# Single mutations in a nanobody directed at a DUF59 domain-containing protein

The target was a DUF59 domain-containing protein, possibly a single domain of it, with the sequence: MLTCNYPPEALKNKIFEEISNIRDPESGQTLREKKLIDYIHINDENVAVVFGPPNKFSLKSTCVYIGKKIKQIIIKVCPGKKIKVTIRHHKYEDEINNIISKS

The starting nanobody, numbered sequentially along its chain like the target, was: EVQLVESGGGLVQAGGSLRLSCAASGRTFSIYVMGWFRQAPGKERTFVARIRWSDGSTYYADSVKGRFTISRDNAKNTVYLQMNSLKPEDTAIYYCAAFVFDPDYNGDFYWGQGTQVTVSS

This is the structural model for those sequences.
């Protein structure tokens, strides 16, 4: 069973390192390489991550996959936080965000 | 589960050519993308090229554009990487990869065992 043992700044760094290695299925490039993580915010109860699409033509399915993967990683790193993962700068961001939130 | 088997690697002089093959078997109907990555000694695995299964569209890393061509044979569930104008910096283990999606947007990458490509000067 994983527990959240990280102090706040160390937790943010750990989450960033883990999610930065996610690969875009279309290009094979990592979120780090494409600089797609806009920000991470953490408080006592919550973790929020905002990311952007790999490119302006990225499929909804690719964007949903990335968002779900970010969420899965945060759950593994620090179970027990409320997690919100949001895409910005996509034509269908509302639909994508709704799918991510329900996963 | 998808199994991937690469072939075609070897030793070649700079300026030469090689053609890699990757045959997919198992639950291949769910493949979304197939492609190639490479890993030089002591380096991370990096993207080379991919082909989207639904429409055959291709995408290449900048370092190989104009020299490498990815193609497919749908009947054989096989992808090919034609590598021309090879350079010593292309030396690496080349891995075939397939990305598989299910309807709920869950996905994963499957990897072959790799095939060595060595380009001598």
């Amino acid at each position: 069973m994983l527990t959240c043992n990280y102090p706040p700044e160390a937790l943010k760094n750990k989450i960033f390192e883990e999610i930065s290695n996610i690969r875009d299925p279309e290009s094979g490039q990592t979120l780090r390489e494409k600089k797609l993580i806009d920000y991470i915010h953490i408080n006592d109860e919550n973790v929020a991550v905002v990311f952007g699409p790999p490119n302006k033509f990225s499929l909804k399915s690719t964007c949903v996959y990335i968002g779900k993967k970010i969420k899965q990683i945060i759950i593994k790193v620090c179970p027990g936080k409320k997690i919100k993962v949001t895409i910005r700068h996509h034509k269908y961001e509302d639909e994508i965000n709704n799918i991510i939130s329900k996963s | 589960e998808v199994q991937l088997v690469e072939s075609g690697g070897g030793l070649v002089q700079a300026g030469g050519s090689l053609r890699l093959s990757c045959a997919a078997s198992g639950r291949t109907f769910s493949i979304y993308v197939m492609g190639w990555f490479r890993q030089a000694p002591g380096k991370e695995r990096t993207f080379v090229a991919r082909i989207r299964w639904s429409d055959g569209s291709t995408y290449y890393a900048d370092s190989v554009k104009g020299r490498f061509t990815i193609s497919r044979d749908n009947a054989k569930n096989t992808v090919y990487l034609q590598m021309n104008s090879l350079k010593p910096e292309d030396t690496a283990i080349y891995y075939c990869a397939a990305f598989v999606f299910d309807p709920d947007y869950n996905g994963d990458f499957y990897w072959g065992q790799g095939t060595q490509v060595t380009v001598s000067s």

All structures and effects described here came from a structure prediction model rather than from measurement, and real binding may differ.

## The CDR3 and CDR1 loops

In the first round, the CDR3 variant p.Gly107Thr was predicted to bind more loosely than the starting design, which served as the current lead. The mutation put a branched, hydroxyl-bearing side chain where there had been none. Neither nanobody could be placed on the target with confidence, so no contact could account for the difference, and Gly107 was kept.

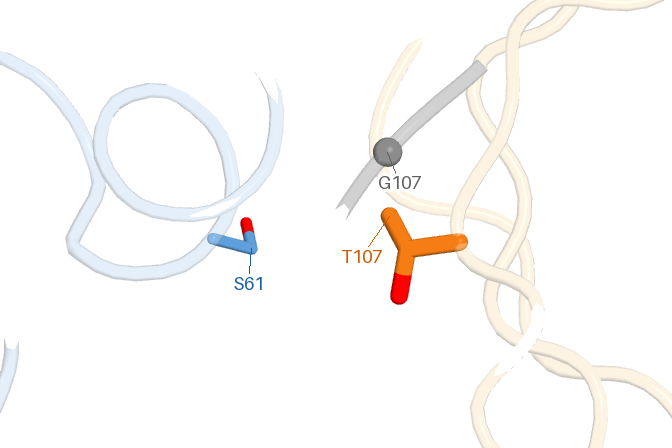
The p.Gly107Thr mutation near target Ser61, with the earlier binder laid onto the new pose; in all close-ups the old side chain is gray, the new one orange and the target's residues blue. Each close-up shows one of several predicted models, with close polar atoms joined by dashes; some don't hold up in repeat predictions, and the text doesn't count them.

With p.Gly107Val applied, predicted binding was also reduced. Valine resembles threonine in shape but is entirely nonpolar, and again the docking was uncertain. That both fared worse suggested a need for the small size or backbone freedom of glycine, although there were no reliable contacts to test the idea against.

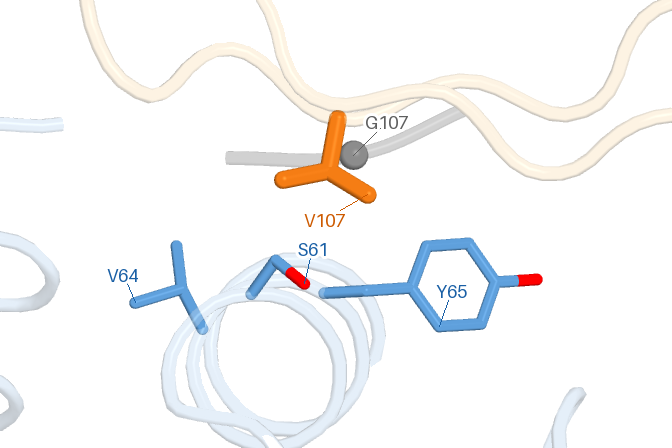
The p.Gly107Val mutation with target Ser61, Val64 and Tyr65, the earlier binder laid onto the new pose.

One position earlier in CDR3, p.Asn106Gly seemed to diminish the computed affinity. It removed an amide that can both donate and accept hydrogen bonds, and it probably made the loop more flexible. With no dependable pose before or after, the cause remained open, and the asparagine stayed.

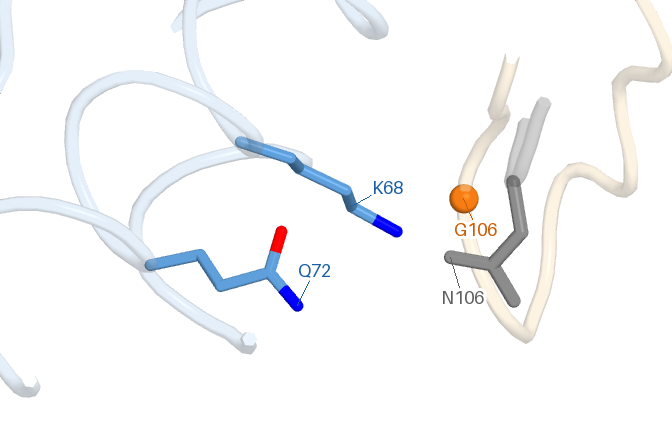
The p.Asn106Gly mutation with target Lys68 and Gln72.

The CDR1 variant p.Ser30Gly was predicted to bind more tightly than the current lead, and took its place. The complex now had a confident pose, yet Gly30 itself made no stable contact with the target. The benefit was therefore presumably indirect, perhaps because glycine allowed CDR1 a backbone shape less accessible to serine.

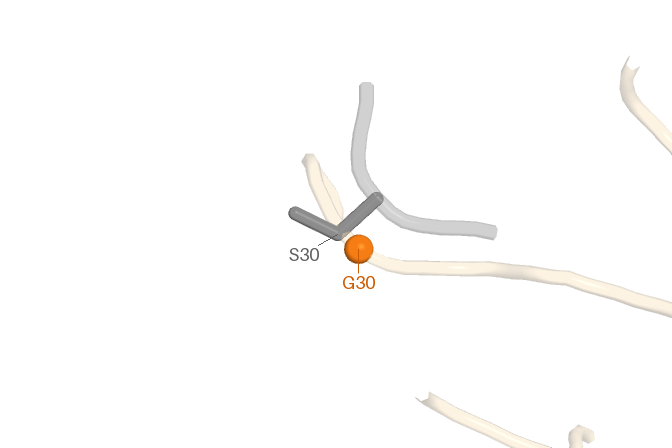
The p.Ser30Gly mutation, with no target residue close enough to be drawn.

## Contacts with the target's loop and helices

With p.Phe99Ile applied in CDR3, modelled binding was sharply reduced. Phe99 had rested against target Pro25, in a loop, and target Tyr65, in a helix, linking two parts of the site. The isoleucine variant could no longer be docked reliably and was discarded. Aromatic faces pair well with both proline and tyrosine rings, and a shorter, branched side chain probably could not span the same gap.

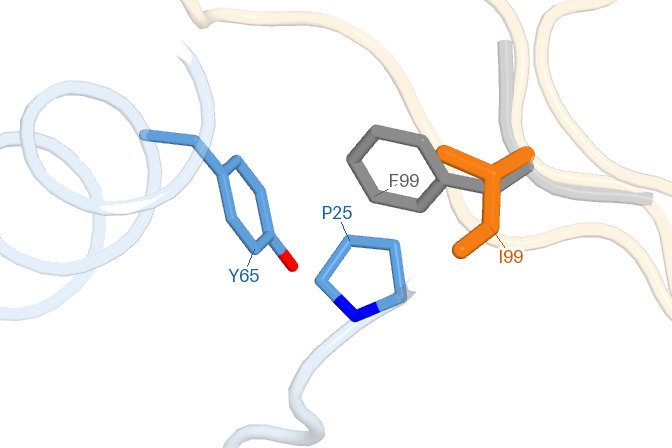
The p.Phe99Ile mutation with target Pro25 and Tyr65, the variant laid onto the earlier design's pose.

In CDR2, p.Tyr59Arg seemed to leave the predicted affinity intact. Tyr59 had lain against target Ser27; arginine preserved that contact and added a hydrogen bond to the Ser27 backbone. The new bond brought no net benefit, possibly because it was offset by the cost of ordering a long, charged side chain. The current lead retained tyrosine.

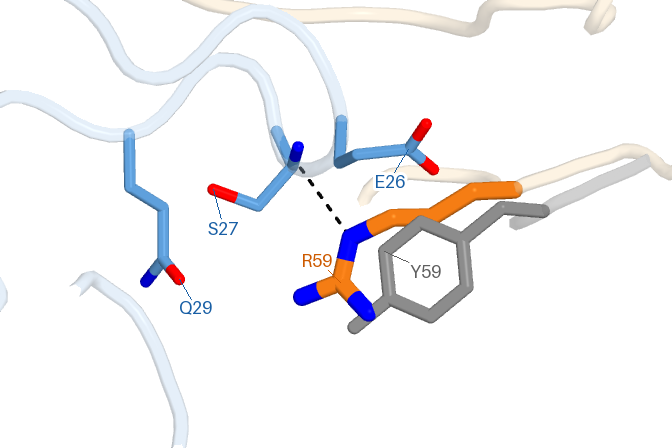
The p.Tyr59Arg mutation with target Glu26, Ser27 and Gln29.

The CDR3 variant p.Asp104Glu was computed to be on par with the current lead. Both residues hydrogen bonded to target Lys68 through their own backbone, which may explain why lengthening the side chain mattered little. Nearby, binder Asn106 gained a hydrogen bond to target Gln72, while binder Tyr105 lost its contact with target Ile99. The mutation was not carried forward.

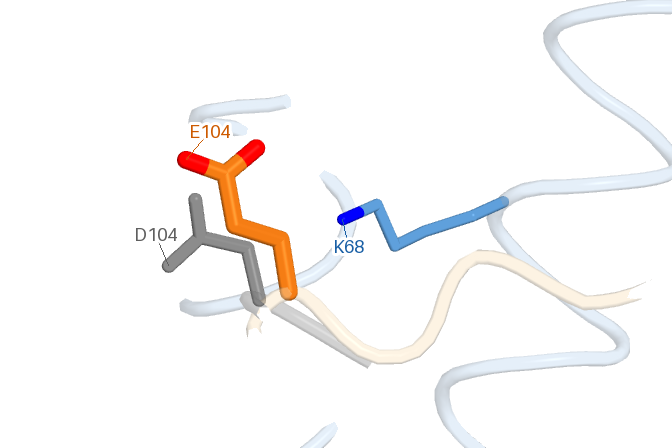
The p.Asp104Glu mutation with target Lys68.

With p.Tyr105Arg applied, predicted binding fell steeply. In CDR3 of the current lead, Tyr105 had covered Ser61, Val64 and Ile99 on the target's helices, whereas the arginine variant had no trustworthy pose. This largely nonpolar patch plausibly suited a broad ring far better than a flexible, charged chain, and the positive charge of target Lys68 nearby may have added repulsion. Tyr105 was kept.

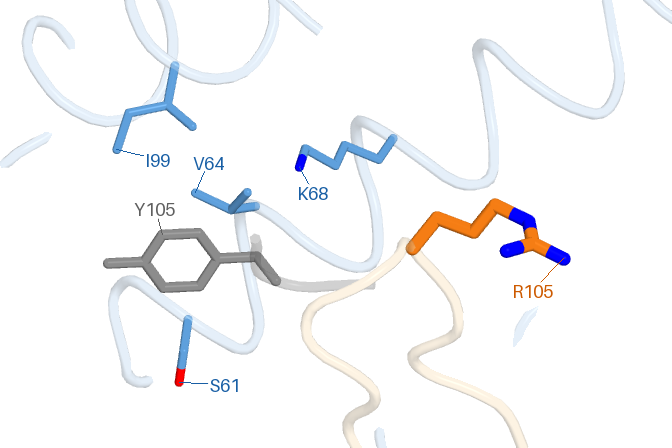
The p.Tyr105Arg mutation with target Ser61, Val64, Lys68 and Ile99, the variant laid onto the earlier design's pose.

Also in CDR3, p.Phe101Met seemed to enhance the computed affinity greatly. Phenylalanine had touched only target Ser61, but methionine reached both Ser61 and Tyr65. At the same time, binder Tyr32 in CDR1 gave up its hydrogen bond and packing with target Glu26, settled against Ser61, and formed hydrogen bonds with Ser61 and the backbone of Thr62.

A slim, flexible side chain may thus have fitted the helix better than a rigid ring, while leaving room for a neighbour to reach it too. The variant, p.Ser30Gly/p.Phe101Met relative to the start, became the current lead.

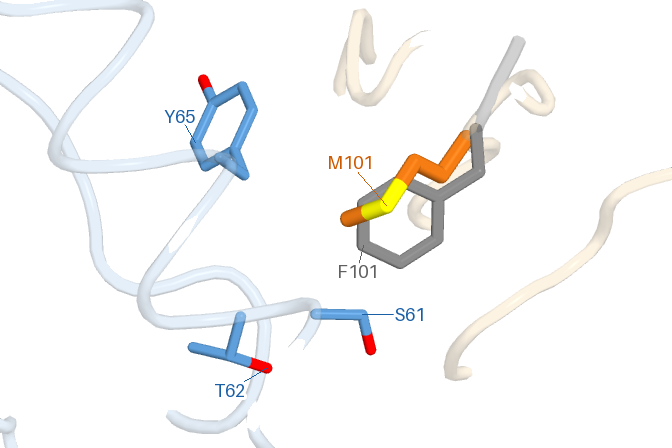
The p.Phe101Met mutation with target Ser61, Thr62 and Tyr65.

In the next round, p.Gly107Asn was predicted to bind far more loosely than the current lead. Gly107 had only grazed target Tyr65, while asparagine formed a hydrogen bond to the backbone of target Ser61. Other contacts shifted, however: binder Tyr32 lost its packing against Pro25 and Ser61 and its hydrogen bond to Ser61, and returned to Glu26. The backbone of binder Arg45 also gained a hydrogen bond to target Arg23.

These new bonds evidently did not compensate, and glycine was retained. Since threonine, valine and asparagine had all fared worse, the simplest inference was that a side chain at this position disturbed the way CDR3 sat on the target.

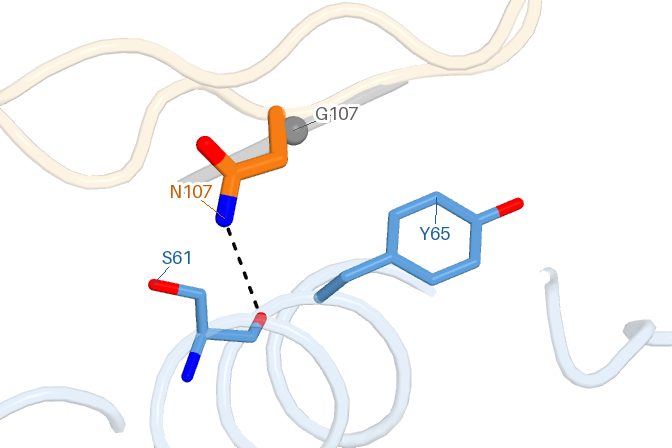
The p.Gly107Asn mutation with target Ser61 and Tyr65, the earlier binder laid onto the new pose.

## Polar contacts around target Glu26, Gln72 and Ser61

With p.Arg50Tyr applied in CDR2, modelled binding was reduced. Arg50 had packed against target Glu26, formed a salt bridge with it and hydrogen bonded to its backbone. Tyrosine offered a hydrogen bond to Glu26 and contact with Glu26 and Ser27, but no positive charge. Binder Arg52 gained a hydrogen bond to the backbone of target Phe57, and binder Met101 reached target Pro25, yet these gains apparently did not replace the charge pairing and backbone bond. Arg50 remained.

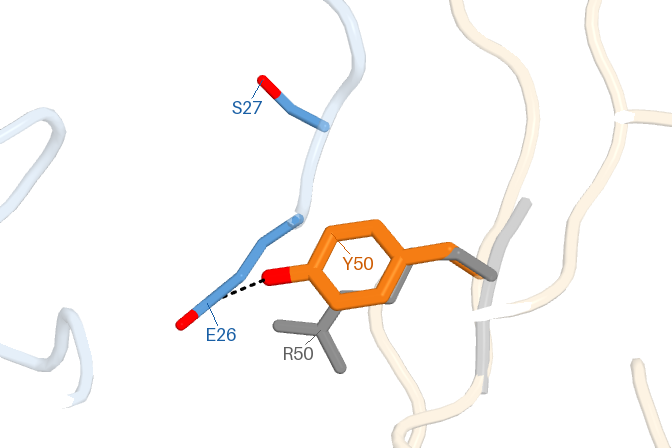
The p.Arg50Tyr mutation with target Glu26 and Ser27.

The CDR3 mutation p.Asn106Asp seemed to diminish the predicted affinity severely. Asn106 had by then formed a hydrogen bond with target Gln72, and with aspartate the model found no convincing pose. A negative charge might have looked attractive beside target Lys68 and Lys69, but aspartate lacks the side-chain hydrogen bond donor of asparagine. Together with the earlier glycine variant, this suggested that the amide itself mattered, and it was kept.

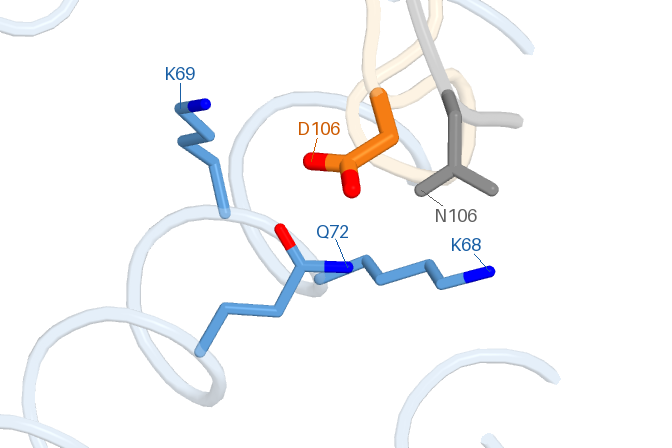
The p.Asn106Asp mutation with target Lys68, Lys69 and Gln72, the variant laid onto the earlier design's pose.

The CDR2 variant p.Arg52Tyr was computed to bind less tightly than the current lead. Arg52 had made a salt bridge with target Glu26 and leaned on target Leu59. Tyrosine touched both residues and hydrogen bonded to Glu26, and binder Phe109 gained contact with target Asp24, but binder Arg50 lost its own salt bridge. Glu26 was thus left without either arginine as a charge partner, the likely reason for the decline, and the mutation was dropped.

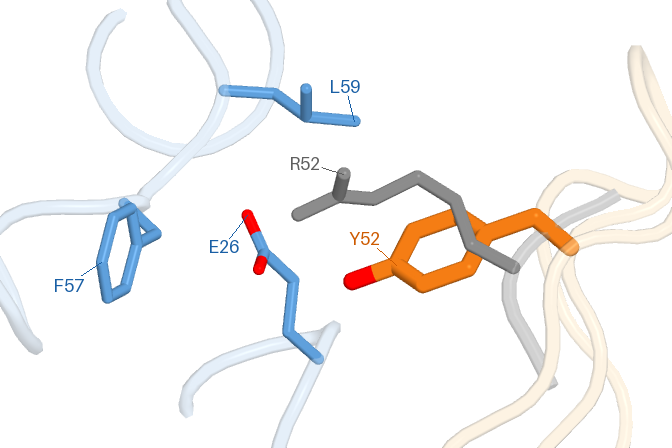
The p.Arg52Tyr mutation with target Glu26, Phe57 and Leu59.

With p.Tyr32Met applied in CDR1, predicted binding was weakened. Tyr32 had packed against target Pro25 and Ser61, and had hydrogen bonded to Ser61 and to both the side chain and backbone of Thr62. Methionine merely brushed Ser61. This junction of loop and helix appeared to reward a ring tipped with a hydroxyl, neither of which methionine could supply, so tyrosine stayed.

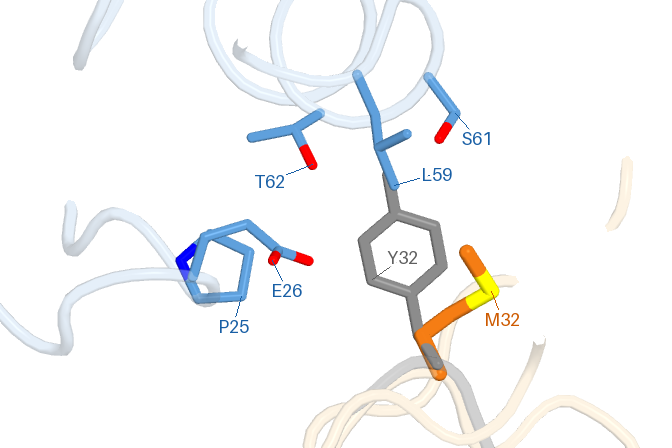
The p.Tyr32Met mutation with target Pro25, Glu26, Leu59, Ser61 and Thr62.

## The flanks of CDR3

The mutation p.Phe109Met seemed to lower the computed affinity. Phe109 had lain across Arg23, Pro25 and Gly28 of the target's loop, whereas methionine held no lasting contact. The same exchange had helped at position 101, but this surface probably called for a flat ring able to cover several residues at once. Phenylalanine was retained.

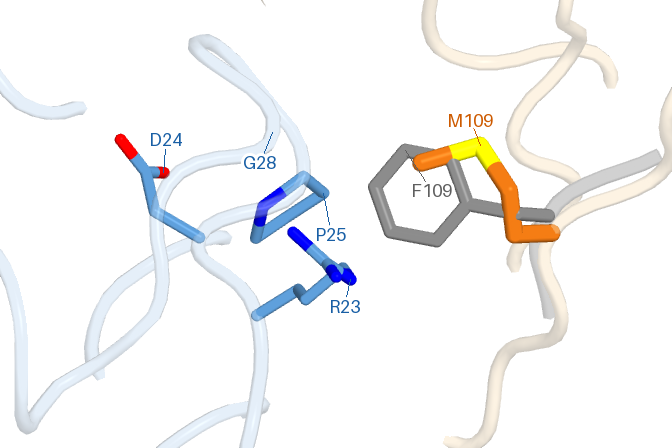
The p.Phe109Met mutation with target Arg23, Asp24, Pro25 and Gly28.

The neighbouring variant p.Asp108Glu was predicted to bind more tightly than the current lead, and replaced it. Neither aspartate nor glutamate touched the target consistently, so the contacts did not explain the gain. The charge was unchanged, which left an effect of the longer side chain on the shape of CDR3 as one possibility.

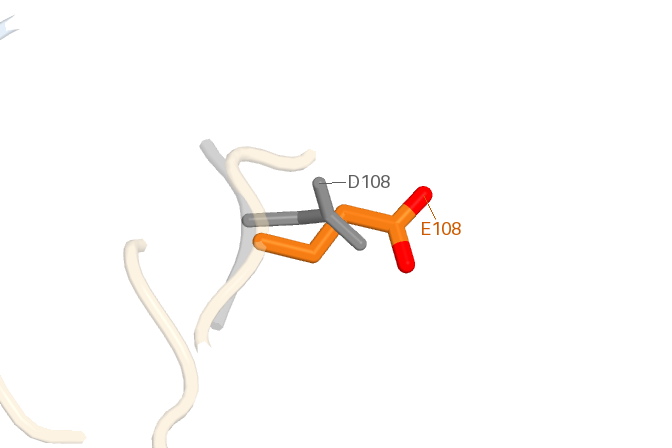
The p.Asp108Glu mutation, with no target residue close enough to be drawn.

With p.Phe109Trp applied, modelled binding was maintained. Tryptophan covered target Arg23 and Pro25, as phenylalanine did in the current lead, and added a hydrogen bond to the backbone of Arg23. Set beside the methionine result, this suggested that an aromatic face was the important feature, with little to gain from extra size or the added bond. The mutation was not adopted.

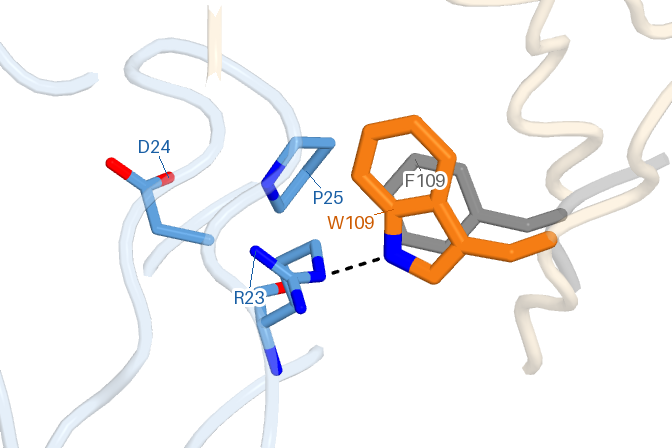
The p.Phe109Trp mutation with target Arg23, Asp24 and Pro25.

The mutation p.Asp104Asn seemed to leave the predicted affinity unchanged. The backbone hydrogen bond to target Lys68 persisted when the negative charge was removed. As with glutamate, the position appeared to contribute mainly through its backbone, and the current lead kept Asp104.

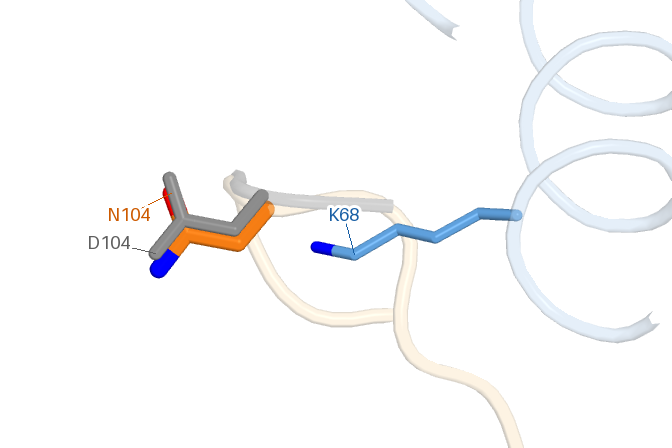
The p.Asp104Asn mutation with target Lys68.

## The resulting design and the preferences of the target

The best design overall was p.Ser30Gly/p.Phe101Met/p.Asp108Glu. It was predicted to bind far better than the starting nanobody and had a confidently modelled interface.

Its sequence was: EVQLVESGGGLVQAGGSLRLSCAASGRTFGIYVMGWFRQAPGKERTFVARIRWSDGSTYYADSVKGRFTISRDNAKNTVYLQMNSLKPEDTAIYYCAAFVMDPDYNGEFYWGQGTQVTVSS

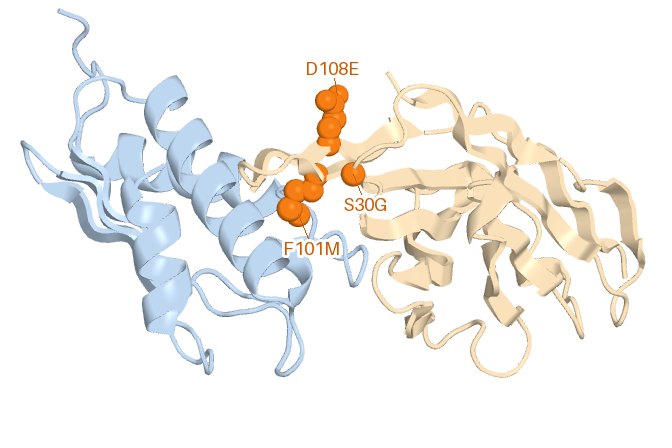
The whole final complex, with the target pale blue, the binder pale orange and the side chains that differ from the start shown as orange spheres.

On the target's loop from Arg23 to Gly28, the predictions favored aromatic cover combined with positive charge. Binder Phe99 linked target Pro25 to Tyr65, and either phenylalanine or tryptophan at position 109 covered Arg23 and Pro25. Binder Arg50 and Arg52 both paired with target Glu26. The framework residues Phe37 and Phe47 also lay against this loop, although neither was varied.

On the helices, the predictions favored binder Tyr32 for hydrogen bonds to Ser61 and Thr62, a flexible methionine at 101 against Ser61 and Tyr65, and Tyr105 over Ser61, Val64 and Ile99. They also favored the amide of Asn106, which in the final design bonded to target Lys68 and Gln72. Glycine was preferred at binder positions 30 and 107, and glutamate at 108, apparently for indirect reasons, while positions 59 and 104 tolerated the substitutions tried.

The changes to avoid, as far as the predictions went, were removing the rings at binder positions 32, 99, 105 or 109, trading either arginine beside target Glu26 for a neutral residue, replacing the amide at 106, and adding a side chain at 107. An extra hydrogen bond was not in itself a sign of better predicted binding, least of all when it came at the expense of a salt bridge or of established packing.